Shaping a nanobody against a helix-turn-helix DNA binding domain protein

The nanobody covers a helical surface of this helix-turn-helix DNA binding domain protein, where hydrophobic side chains lie among charged and polar ones. All structures and outcomes here come from computer prediction, and none has been confirmed by experiment.

Target sequence: MLSTGATISRTVENLLAIMVSEDRDRLAGSTVRRVYSEKLKALATHLGVSEAYLPRKIQAGTWDAKELDQLAEFFEMWPGDFVPGPGDAETETEKA

Starting nanobody: QVQLVESGGGLVQAGGSLRLSCAVSGRTDSVGNMGWFRQAPGKEREFVAGIDLLLGESYVADSAKGRFTISRDNAKNSVYLQMDSLKPEDTALYYCAAMPRSLFLLIDDPEWYDYWGQGTQVTVSS

Numbering runs sequentially along each chain, without an antibody scheme. The binder's CDR2 loop meets target N14, A17, V20, R24, V32 and R33, while CDR3 spans target E13, R33 to L40, and P55 to Q59. Every mutation is in the binder, and each mutant is built on and compared with the incumbent, the best design so far.

What does E57F/L103I/L105Y do to the starting design? It makes binding more likely, by the model, and this mutant becomes the incumbent. In CDR2, F57 trades a salt bridge with target R24 for broad packing on V20, S21, R24, V32 and Y36. In CDR3, I103 keeps target P55 and I58 and adds E13, while Y105 leaves target Y36. An aromatic ring plausibly suits the valine patch, but no mutation can take sole credit.

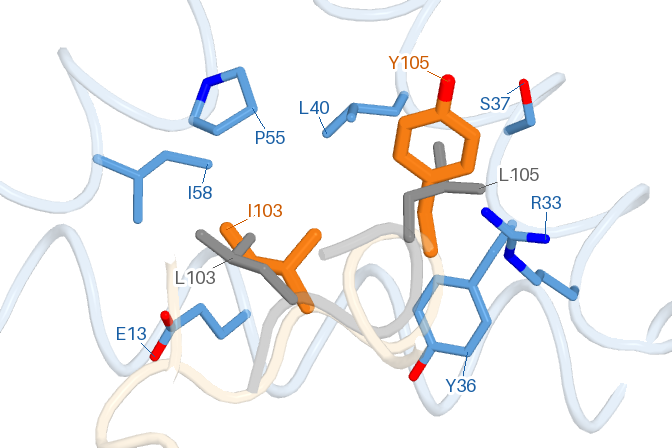
L105Y and L103I near target E13, Y36, L40 and P55, with old side chains gray, new ones orange and target residues blue. Here and below, any dashes link polar atoms that lie close in one sampled model; the text follows the consensus of the predictions, so the two can differ.

How does R101M/F104M/Y105F fare in CDR3? The model finds it much less likely to bind. Methionine at 101 cannot keep arginine's salt bridge with target E13, and M104 retains target Y36 but loses V32 and R33. F105 makes the same contacts as tyrosine, so suspicion falls on the methionines.

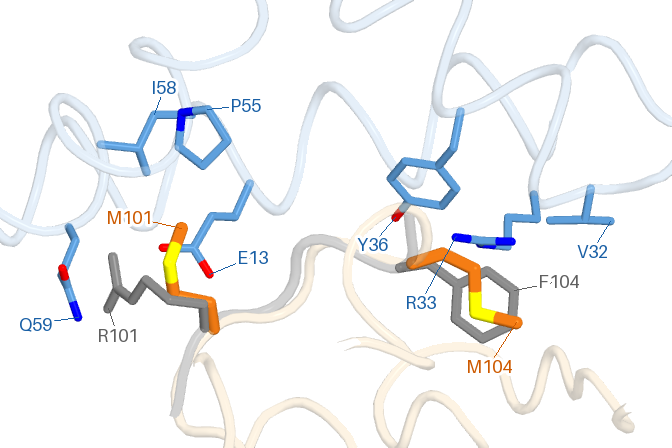
R101M and F104M with target E13, V32, R33, Y36 and Q59.

What about R101Y/Y105K/E111D? Predicted binding is far less likely, and the model cannot place the mutant reliably. Binder E111 only grazed target R56, so losing the charge at 101, or putting one beside target L40, seems the likelier cause.

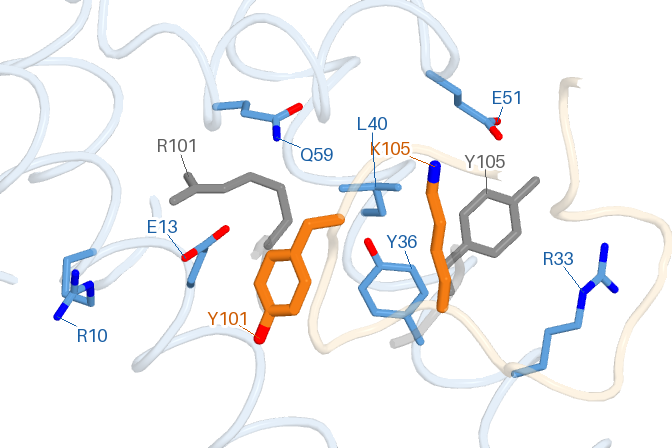
R101Y and Y105K with target R10, E13, R33 and L40.

What happens with Y105N alone? This mutant is more likely to bind, by the model, and takes over as incumbent. N105 keeps the backbone hydrogen bond to target R33 and the packing on S37, while exchanging L40 for Y36. A compact polar side chain may fit here more easily than a large ring.

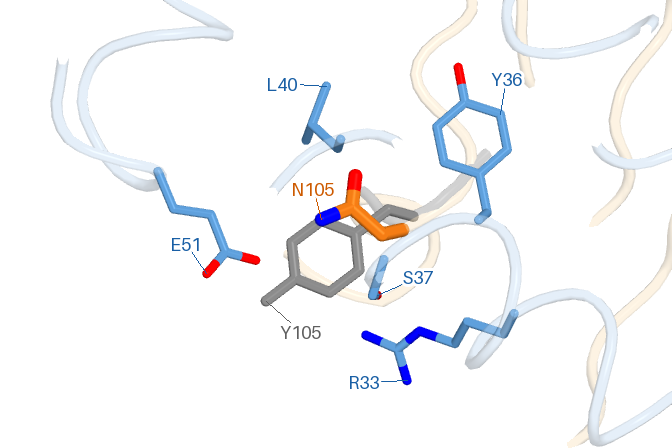
Y105N with target R33, Y36, S37 and L40.

Where does S102K lead? The modelled chance of binding falls sharply. In the incumbent, this CDR3 serine hydrogen-bonds to target R10, with backbone hydrogen bonds to E13 and Y36. The mutant's position is uncertain, but lysine may be too long, and its positive charge may be unwelcome near R10.

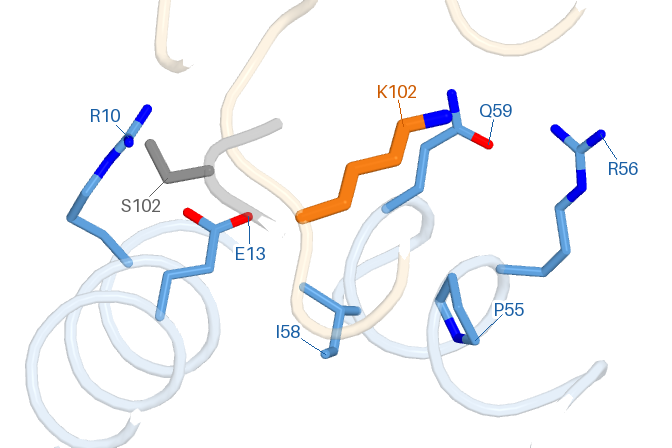
S102K laid onto the earlier design's pose, with target R10, E13 and R56.

And S102H? It is less likely to bind, by the model. H102 holds on to target E13 but loses the hydrogen bonds to R10 and Y36, and binder N105 also slips off Y36. The ring may nudge the loop out of place.

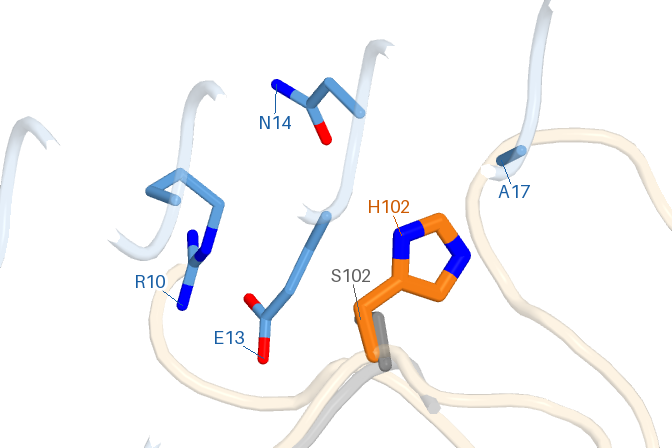
S102H with target R10, E13, N14 and A17.

How does S102Y/L106I/D108S compare? The model makes binding much less likely and settles on no dependable arrangement. The mutant enlarges position 102, reshapes the leucine resting on target P55 and removes the acid paired with target R33. Any of these could contribute.

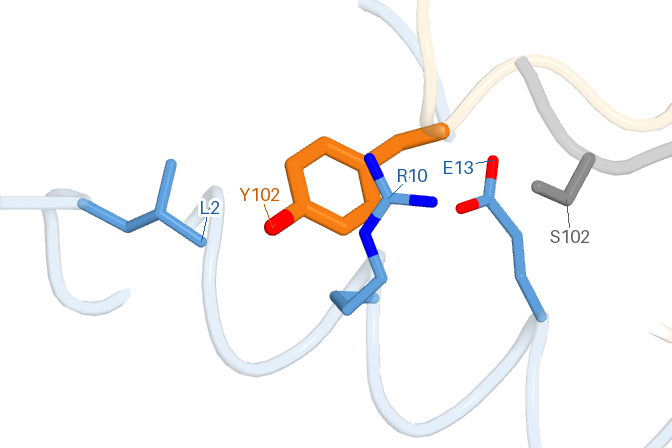
S102Y laid onto the earlier design's pose, with target L2, R10 and E13.

What follows from F57E/R101Y/W112T? Binding becomes far less likely in the prediction, with no trustworthy pose. The ring on target V20 and V32, the charge facing E13 and the tryptophan covering P55, R56 and Q59 all go at once, so their effects cannot be separated.

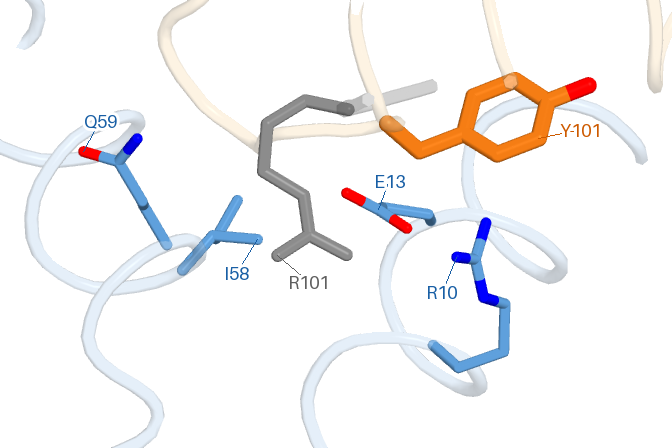
R101Y laid onto the earlier design's pose, with target R10, E13, I58 and Q59.

What does S102G change? By the model, it is about as likely to bind, and the incumbent stays. Glycine loses the hydrogen bond to target R10 but preserves the backbone bonds to E13 and Y36. This suggests that backbone placement matters more than serine's hydroxyl.

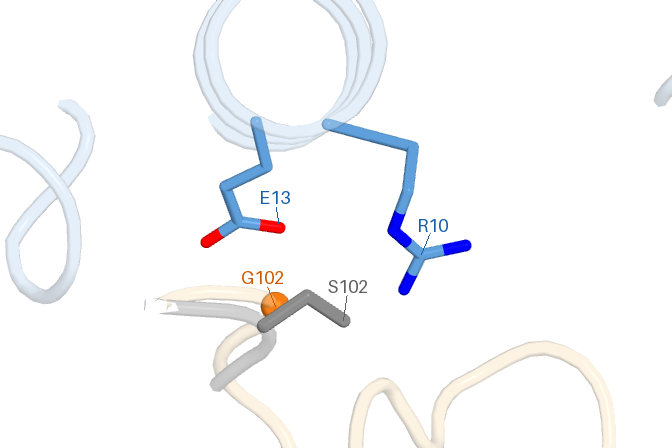
S102G with target R10 and E13.

How does S102Y behave on its own? It is much less likely to bind, by the model. Tyrosine lies against target R10 and E13, but the position's hydrogen bonds vanish, probably because the ring keeps the backbone away. This mutation could by itself account for the drop with S102Y/L106I/D108S.

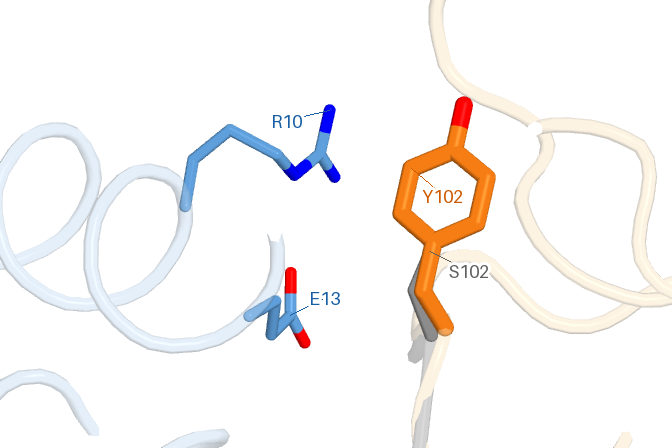
S102Y with target R10 and E13.

What comes of Y59L/R101P/D108G? The predicted likelihood of binding drops steeply, and the placement is unreliable. Binder Y59 and D108 both engaged target R33, and binder R101 paired with E13. Besides removing these salt bridges, proline and glycine may alter the shape of CDR3.

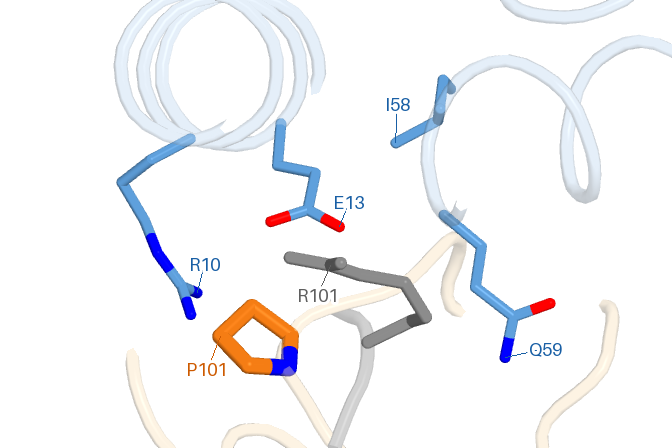
R101P laid onto the earlier design's pose, with target R10, E13, I58 and Q59.

And Y59H/L106W/W112K? The model rates it far less likely to bind. H59 hardly reaches target R33, and K112 makes no lasting contact where tryptophan covered target P55, R56 and Q59. W106 lies on P55 and Q59, but apparently does not make up for these losses.

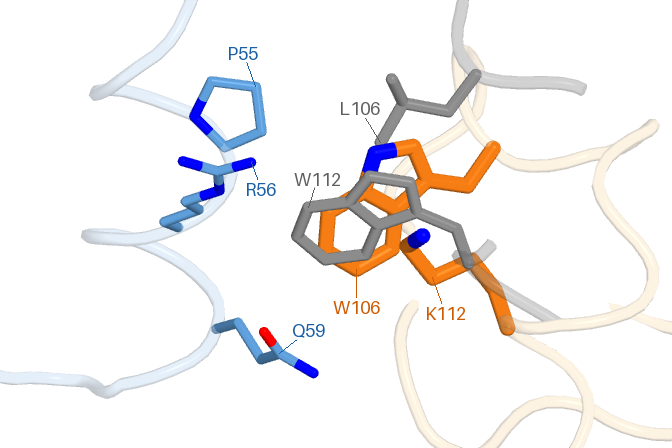
W112K and L106W with target P55, R56 and Q59.

What is the effect of I107F? Binding is much less likely, by the model. This CDR3 isoleucine rests on target R33, and with phenylalanine no clear pose emerges. The ring might crowd that arginine or disturb the loop, though the contacts cannot tell us.

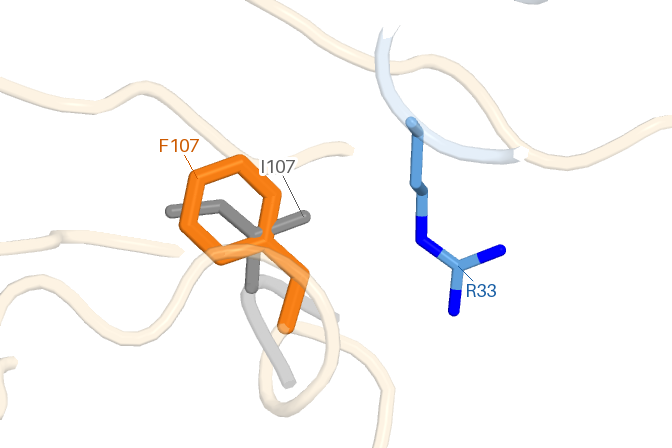
I107F with target R33.

How does F57P/R101Q/S102W turn out? Its modelled prospects of binding are far lower, and its position is unresolved. Proline removes the ring on target V20 and V32, glutamine cannot form a salt bridge with E13, and tryptophan adds bulk at 102, where smaller rings already did harm.

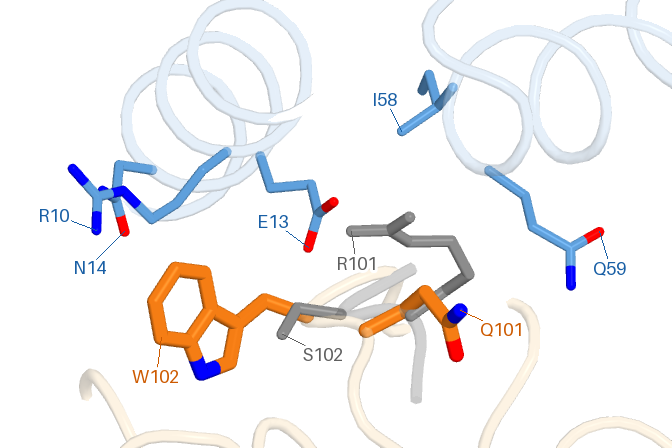
S102W and R101Q with target R10, E13, N14 and Q59.

What about L106I by itself? The predicted chance of binding is essentially unchanged, so the incumbent remains. I106 only brushes target P55. Binder Y59 gains a hydrogen bond to target R33, while binder S102 loses its bond to R10. Close packing from 106 seems dispensable.

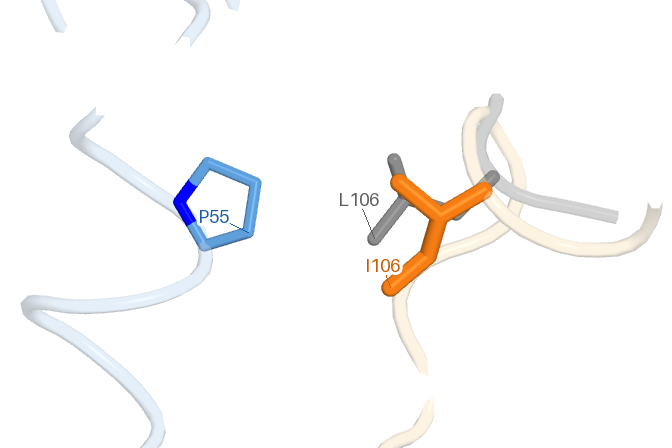
L106I with target P55.

What does R101H/F104Y/W112T bring? By the model it is far less likely to bind, and no convincing complex forms. Mostly neutral histidine is a poor substitute for arginine beside target E13, threonine cannot cover what tryptophan did, and Y104 adds a hydroxyl to the ring on target V32 and Y36. The blame cannot be divided among them.

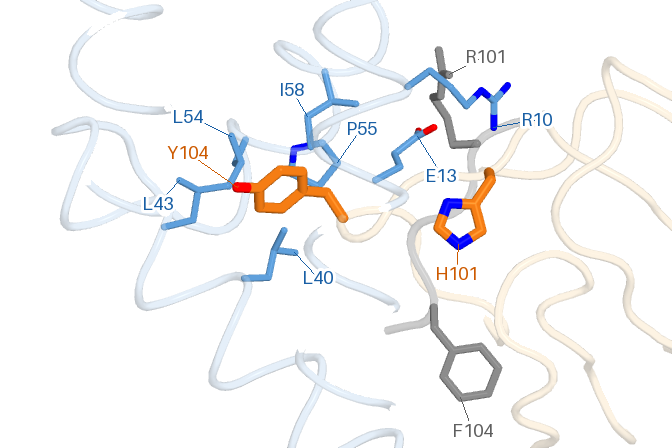
R101H and F104Y laid onto the earlier design's pose, with target R10, E13, L40 and P55.

How does I103V fare? The model finds binding much less likely. Valine touches target E13 and L40 instead of P55 and I58. It is only one carbon smaller, so reaching that hydrophobic patch appears to be important for seating CDR3.

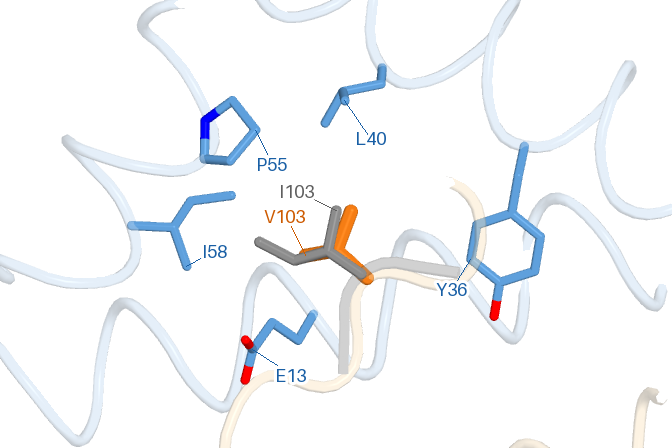
I103V with target E13, L40, P55 and I58.

What does F57L do? This mutant is less likely to bind, by the model. Leucine keeps target V32 and touches R24, but lets go of V20 and S21. Hydrophobic character alone seems insufficient without the ring's breadth.

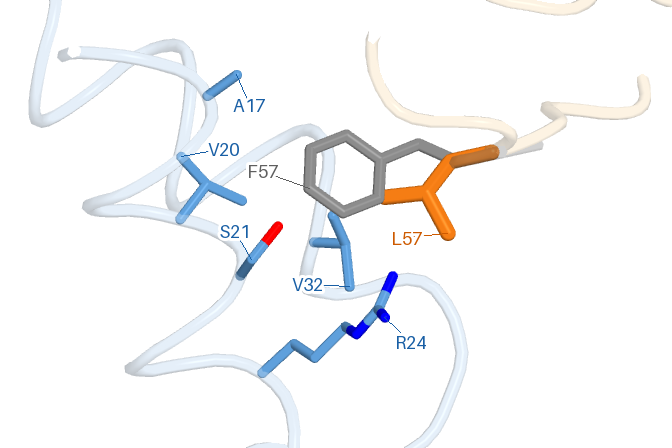
F57L with target V20, S21, R24 and V32.

The best design overall is the incumbent carrying E57F/L103I/Y105N, with position 105 having passed from leucine through tyrosine to asparagine. By the model it is far more likely to bind than the starting nanobody, although confidence in its interface is only moderate.

Final nanobody: QVQLVESGGGLVQAGGSLRLSCAVSGRTDSVGNMGWFRQAPGKEREFVAGIDLLLGFSYVADSAKGRFTISRDNAKNSVYLQMDSLKPEDTALYYCAAMPRSIFNLIDDPEWYDYWGQGTQVTVSS

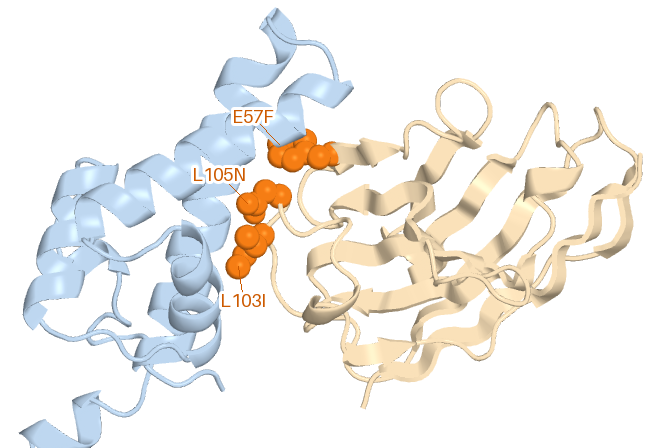
The whole final complex, with the target pale blue, the binder pale orange and side chains that differ from the start as orange spheres.

What, then, does this target want from a binder? The predictions favor phenylalanine at binder 57 to span target V20, S21 and V32, and a hydrophobic side chain at 103 long enough to reach target P55 and I58. They favor serine or glycine at 102, allowing backbone hydrogen bonds to target E13 and Y36, and asparagine over tyrosine at 105. Position 106 accepts leucine or isoleucine.

The predictions also favor keeping binder R101 paired with target E13, Y59 and D108 against target R33, F104 on target V32 and Y36, and W112 over target P55, R56 and Q59, though these were only ever changed alongside other positions. The clearest things to avoid, by the model, are a large side chain at 102, valine at 103, phenylalanine at 107 and, less severely, leucine at 57.